Mutational analysis of a minibinder against an HTH domain-containing protein

The target was a DNA-binding helix-turn-helix (HTH) domain-containing protein from the FCB group of bacteria, possibly represented here by a single domain.

Target sequence: MFVLSGQDHLYYLKEDEHYAEAVRRFRKHLISDVLRACGGNRSKAARQLGMQRPNLVYLIKKLGIQV

Starting 94-residue minibinder: DEVEAFLKFAREIAARDPELGREFEQLMLEQLQQFYQLYQQMRNSRNPEEVYRNFRRFRRRMRRRAERLARKIARRLGGDAGRIAYSLFYFFFT

The site comprised the target's N-terminal loop, the helix bearing Tyr19, Phe26, Leu30 and Asp33, and the stretch from Arg47 to Lys62. All structures and binding effects described here were computed, and none was measured. Each trial mutated the best binder so far, the incumbent, and was compared with it.

1. E25M/F92S altered Glu25 in helix 2, which had no stable target contact, and Phe92 in helix 4, which lay against target Val23 and Arg27. The variant ranked far lower. No reliable binding mode emerged; losing the aromatic ring may have contributed, but the two effects could not be separated.

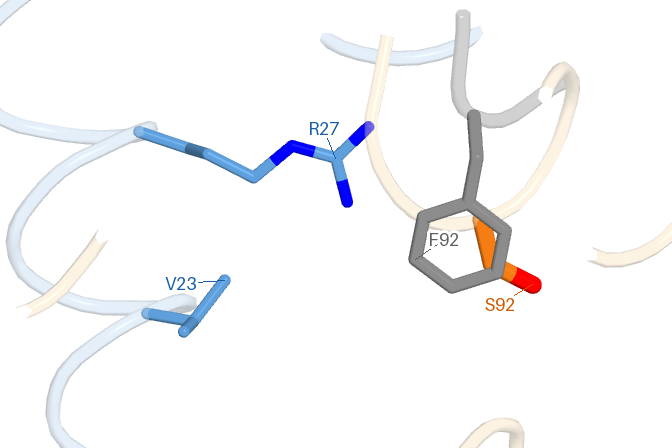
F92S near target Val23 and Arg27, with the old side chain gray, the new one orange and target residues blue. These views use one predicted model apiece and draw its polar contacts as dashes; the discussion ignores those that don't recur across predictions.

2. M28Q/M42L replaced two helix 2 methionines, Met28 resting on target Tyr19 and Met42 on target Leu30 and Asp33. Predicted affinity was lower. The binder could not be placed with confidence, leaving no contacts to interpret.

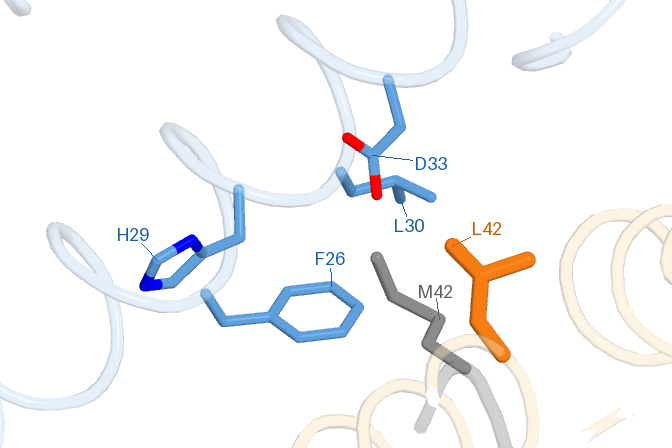
M42L, overlaid on the earlier design's pose, with target Phe26, His29, Leu30 and Asp33.

3. M28Q was next tested alone, changing the side chain that met target Tyr19. It ranked lower, again without a dependable pose. The starting interface may have been too marginal to absorb a polar amide in place of this hydrophobic contact.

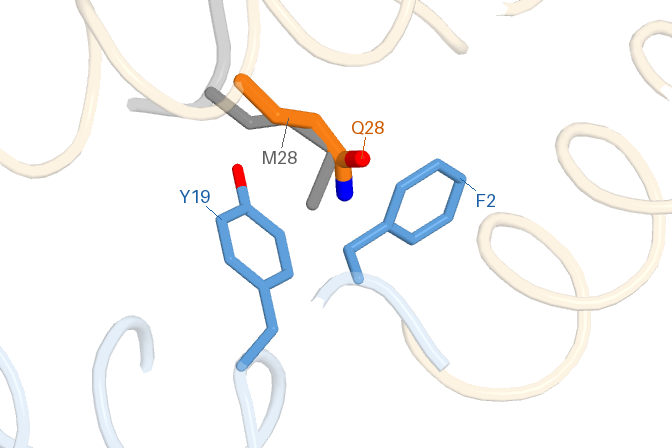
M28Q beside target Phe2 and Tyr19.

4. E25F put an aromatic ring in place of Glu25, which had no persistent partner on the target. Predicted affinity was far lower, and the pose was uncertain. Lost contacts could not explain this, although together with the first trial it suggested that the position disfavored hydrophobic residues.

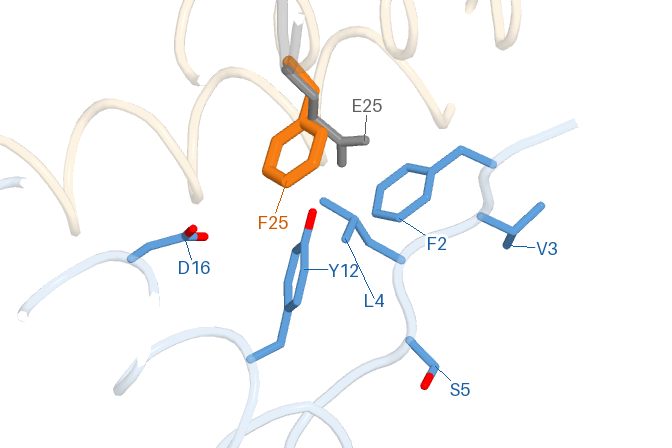
E25F near target Phe2, Leu4, Tyr12 and Asp16.

5. V3S changed a helix 1 valine that touched target Ala20. The variant ranked higher and became the incumbent. Ser3 kept that contact, while binder Phe6 and Leu32 gained packing on target Tyr19 and Tyr12, respectively, and binder Tyr90 hydrogen-bonded to target Asn55. Contacts with target Arg27 and Gln52 were lost. The smaller, polar residue perhaps let the binder settle differently.

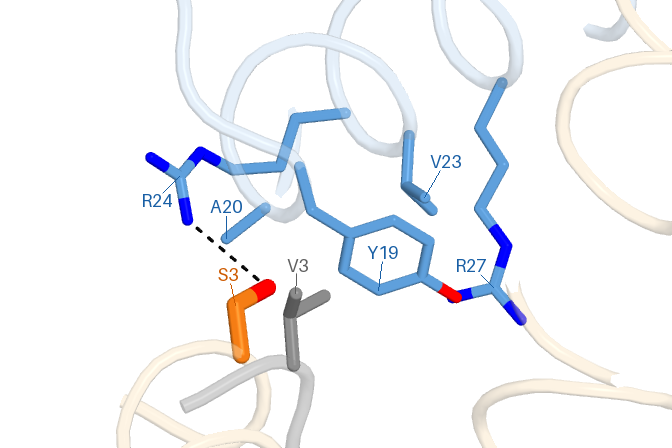
V3S with target Tyr19, Ala20, Val23, Arg24 and Arg27.

6. E2Q/E49H removed two acidic groups. Glu2 in helix 1 had hydrogen-bonded to target Tyr58 and formed a salt bridge with target Lys62, while Glu49 in helix 3 only grazed target Gln48. The pair ranked lower. His49 stayed peripheral and Gln2 held no lasting contact, making the lost charge pairing the likelier cause.

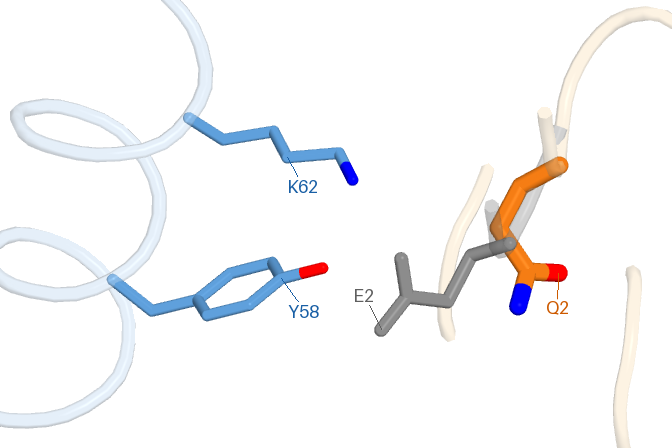
E2Q opposite target Tyr58 and Lys62.

7. L38I/P48R changed Leu38 in helix 2, in faint contact with target Leu30, and Pro48 in helix 3, which had no regular partner. Predicted affinity was higher, and both mutations were carried forward. Ile38 remained marginal, but Arg48 formed a salt bridge with target Asp33 and packed on Ala37, and binder Tyr52 engaged the same two residues. Charge complementarity plausibly helped, though neither mutation was isolated.

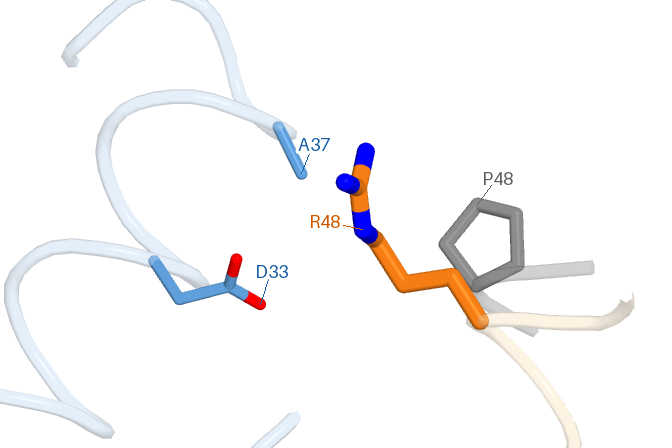
P48R with target Asp33 and Ala37.

8. L32F/R43A mutated Leu32, which packed against target Tyr12 and Tyr19, and the uninvolved Arg43, both in helix 2. This design ranked lower. Ala43 made no stable contact, and Phe32 exchanged target Tyr12 for Ala22. Binder Glu25 and Tyr36 also lost their hold on the target's N-terminal loop, which the larger ring may have displaced.

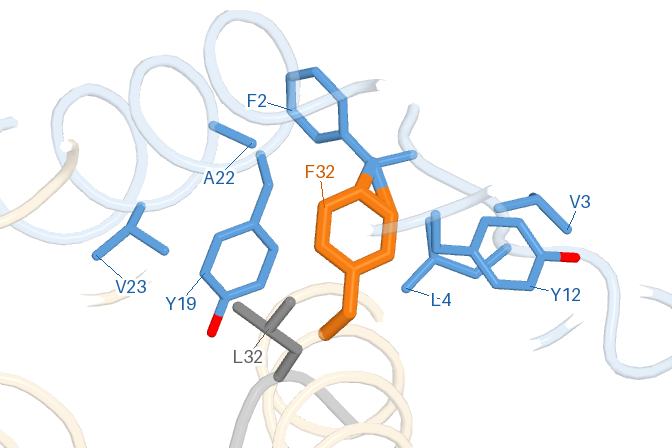
L32F among target Phe2, Tyr12, Tyr19 and Ala22.

9. E25Q/M42L involved Glu25, by now lying against target Phe2, and Met42, which spanned target His29, Leu30 and Asp33. Predicted affinity was essentially unchanged, so the incumbent stayed. Gln25 preserved its contact and Leu42 lost only His29. Position 25 apparently did not need a charge when it remained polar.

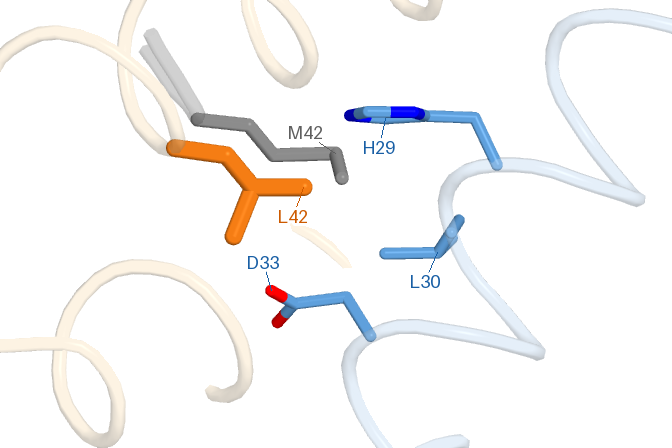
M42L against target His29, Leu30 and Asp33.

10. Y36F/T94Q altered Tyr36 in helix 2, packed on target Tyr11 and Tyr12, and the terminal Thr94, whose backbone hydrogen-bonded to target Arg27. The result ranked lower. Phe36 moved to target Phe26, and Gln94 hydrogen-bonded to target Asn55. Binder Tyr52 also left target Ala37, but the contacts identified no single cause.

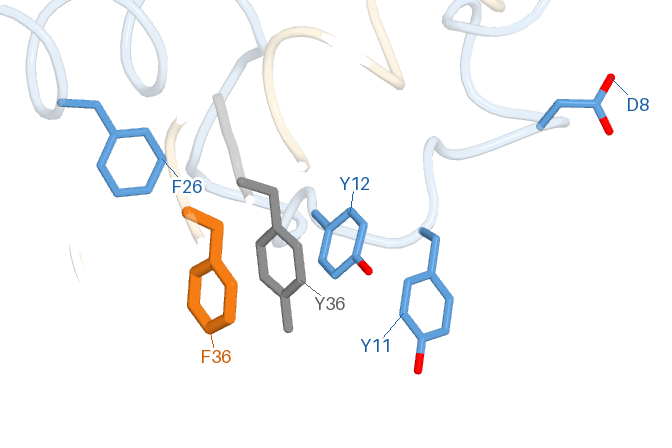
Y36F with target Tyr11, Tyr12 and Phe26.

11. Y39T/F55Y changed two aromatics: Tyr39 in helix 2, on target Phe26 and His29, and Phe55 in helix 3, on target Leu30 and Leu49. The variant ranked higher and replaced the incumbent. Thr39 met target Tyr12, while Tyr55 kept both leucines and added Phe26. Shrinking one side chain may have made room for the other, though their contributions were not separated.

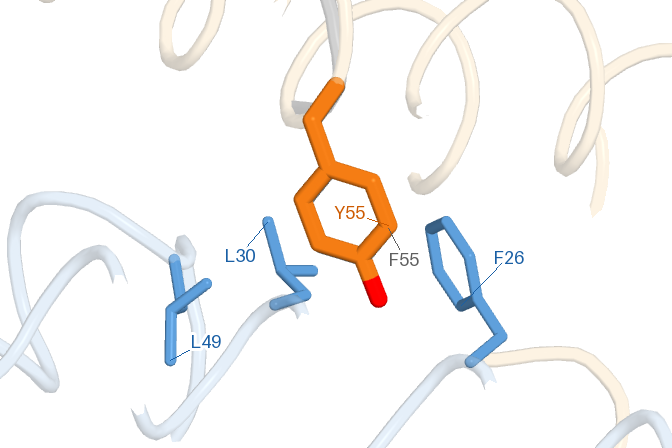
F55Y against target Phe26, Leu30 and Leu49.

12. Y36F alone removed the hydroxyl from the ring contacting target Tyr11 and Tyr12. The ranking was about the same, and the mutation was not kept. Phe36 had no consistent target contact, suggesting that this packing contributed little.

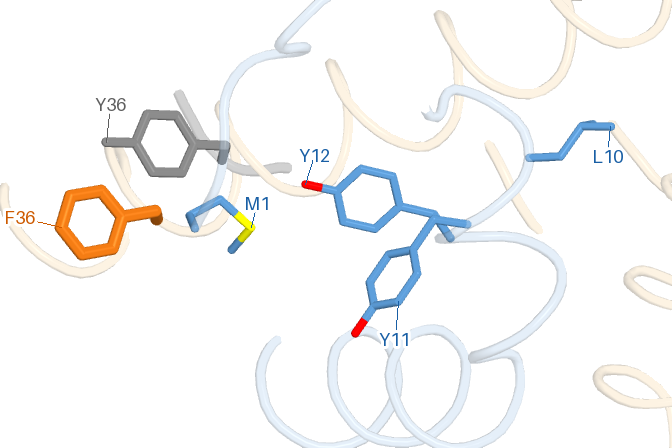
Y36F near target Leu10, Tyr11 and Tyr12.

13. M28Q/Q40R combined a change at Met28, now touching target Phe2 and Tyr19, with one at Gln40, a helix 2 residue without a stable partner. Predicted affinity stayed level with the incumbent's. Gln28 retained only Tyr19, and Arg40 found no partner. The interface had perhaps become robust enough to tolerate M28Q, although compensation by Q40R could not be excluded.

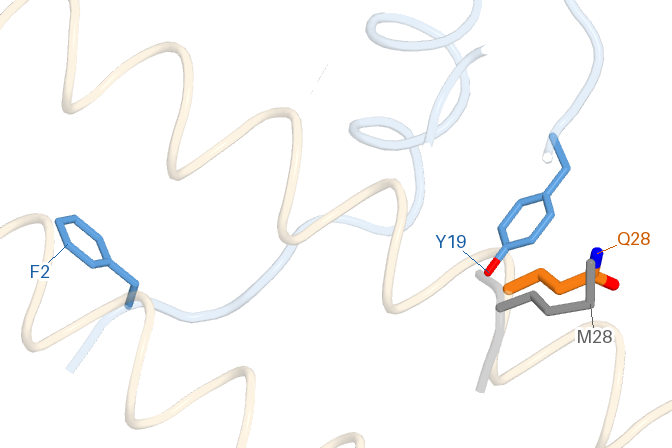
M28Q with target Phe2 and Tyr19.

14. Y36F/T94Q was applied to the newer incumbent, in which Tyr36 lay on target Tyr11 and Tyr12 and Thr94 merely brushed target Arg27. It ranked about equally and was not adopted. Phe36 kept Tyr12, and Gln94 again hydrogen-bonded to target Asn55. The pair's effect seemed to depend on the surrounding sequence.

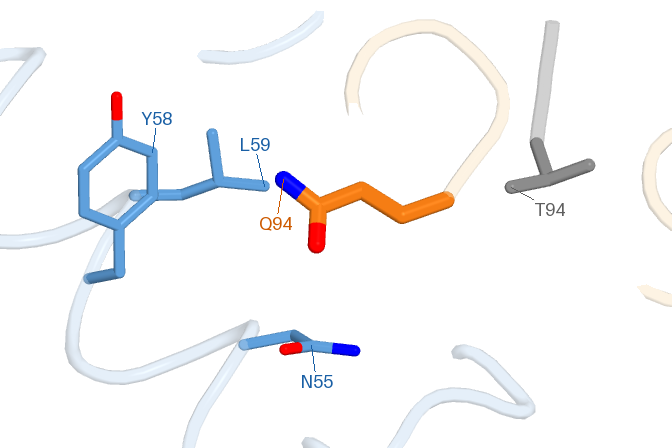
T94Q beside target Asn55, Tyr58 and Leu59.

15. F35Y/R48V mutated Phe35 in helix 2, set among target Tyr12, Val23 and Phe26, and Arg48, the partner of target Asp33. Predicted affinity was far lower. The pose shifted, Tyr35 contacted target Phe26 and hydrogen-bonded to Arg27, and Val48 disengaged. Either a hydroxyl in a hydrophobic patch or the lost salt bridge could have been responsible.

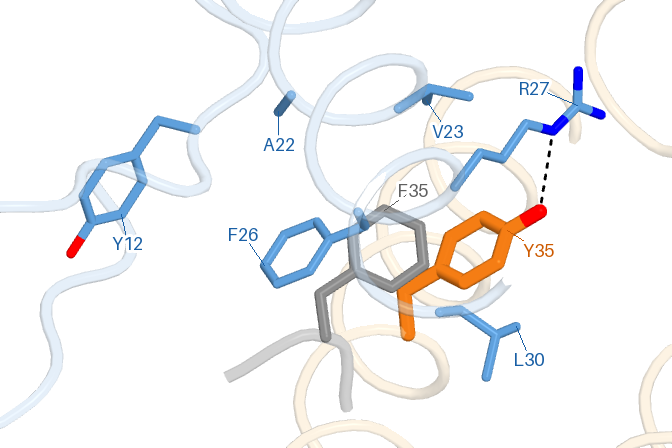
F35Y among target Tyr12, Val23, Phe26 and Arg27.

16. R56Q/Y90Q replaced Arg56 in helix 3, which hydrogen-bonded to target Gln48 and packed along Gln48 to Gly50, and Tyr90 in helix 4, bonded to target Asn55. The design ranked lower. Gln56 kept the packing and bonded to the target backbone at Arg47 and Gln48, but lost the Gln48 side-chain bond; Gln90 disengaged. The shorter side chains probably lacked the necessary reach.

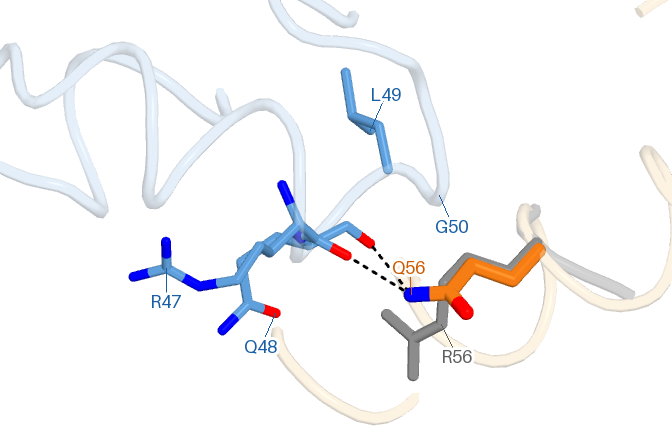
R56Q along target Arg47, Gln48, Leu49 and Gly50.

17. I13L/Y36F paired a change at Ile13, a helix 1 residue with no steady contact, with another at Tyr36, on target Tyr11 and Tyr12. Predicted affinity hardly moved, and the incumbent remained. Leu13 was likewise uninvolved and Phe36 retained Tyr12, again suggesting that the hydroxyl was dispensable in this background.

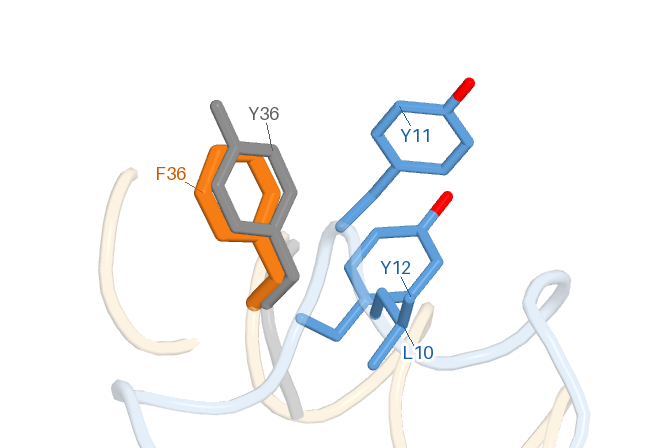
Y36F beside target Leu10, Tyr11 and Tyr12.

18. F35V/Y52F altered Phe35, on target Tyr12, Val23 and Phe26, and Tyr52 in helix 3, which hydrogen-bonded to target Asp33 and packed on Val34, Ala37 and Gln48. The variant ranked far lower. Val35 reached only Phe26, and Phe52 lost Ala37 and the Asp33 bonds. Reduced packing and the missing hydroxyl may both have mattered.

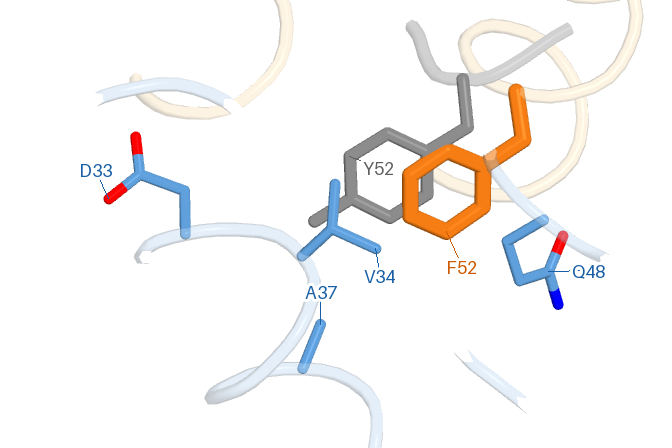
Y52F with target Asp33, Val34, Ala37 and Gln48.

19. F35S/I38L changed the same Phe35 together with Ile38, which by then packed on target Phe26. Predicted affinity was far lower. Leu38 maintained its contact, whereas Ser35 lost target Tyr12 and Val23. Since the other mutation was conservative, removal of the ring was the more probable cause.

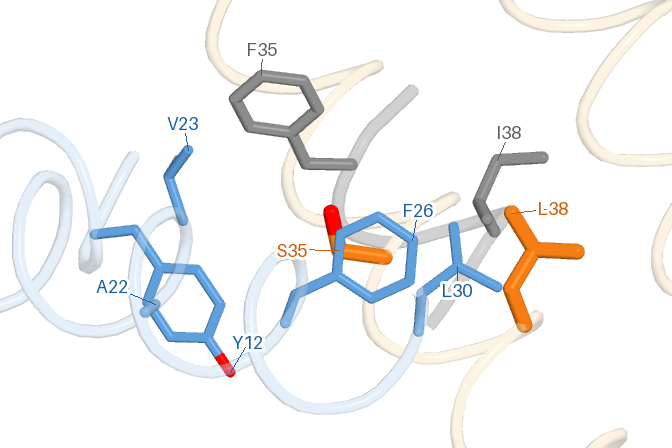
F35S/I38L near target Tyr12, Val23, Phe26 and Leu30.

The best design overall came from trial 11 and carried V3S/L38I/Y39T/P48R/F55Y. It ranked far higher than the start, with a confidently predicted interface.

Final sequence: DESEAFLKFAREIAARDPELGREFEQLMLEQLQQFYQITQQMRNSRNREEVYRNYRRFRRRMRRRAERLARKIARRLGGDAGRIAYSLFYFFFT

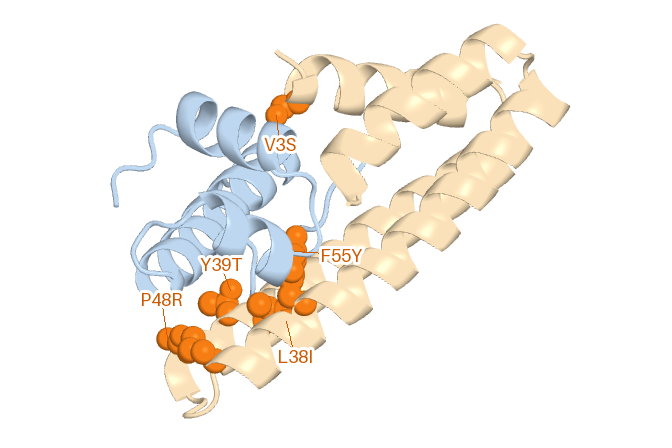
The final complex, with the target pale blue, the binder pale orange and side chains that differ from the start as orange spheres.

The predictions favored a hydrophobic center bordered by specific polar contacts. At the center, binder Phe35 lay against target Tyr12, Val23 and Phe26, and every variant replacing it ranked far lower, although each carried a second mutation. Binder Leu32 covered target Tyr19, while the small Thr39 accompanied an aromatic Tyr55 on target Phe26, Leu30 and Leu49. At the edges, the favored binder residues were Arg48 and Tyr52 facing target Asp33, Glu2 facing target Tyr58 and Lys62, Arg56 facing target Gln48, and Tyr90 facing target Asn55. A small polar residue suited binder position 3, where serine ultimately hydrogen-bonded to target Arg24.

Binder positions 28, 36, 42 and 94 tolerated the tested substitutions in later backgrounds, without predicted gain. The predictions argued against hydrophobic residues at binder position 25 and, less directly, against extra bulk at 32, serine in place of Phe92, and removal of the charges and hydroxyls that paired with the target's polar rim.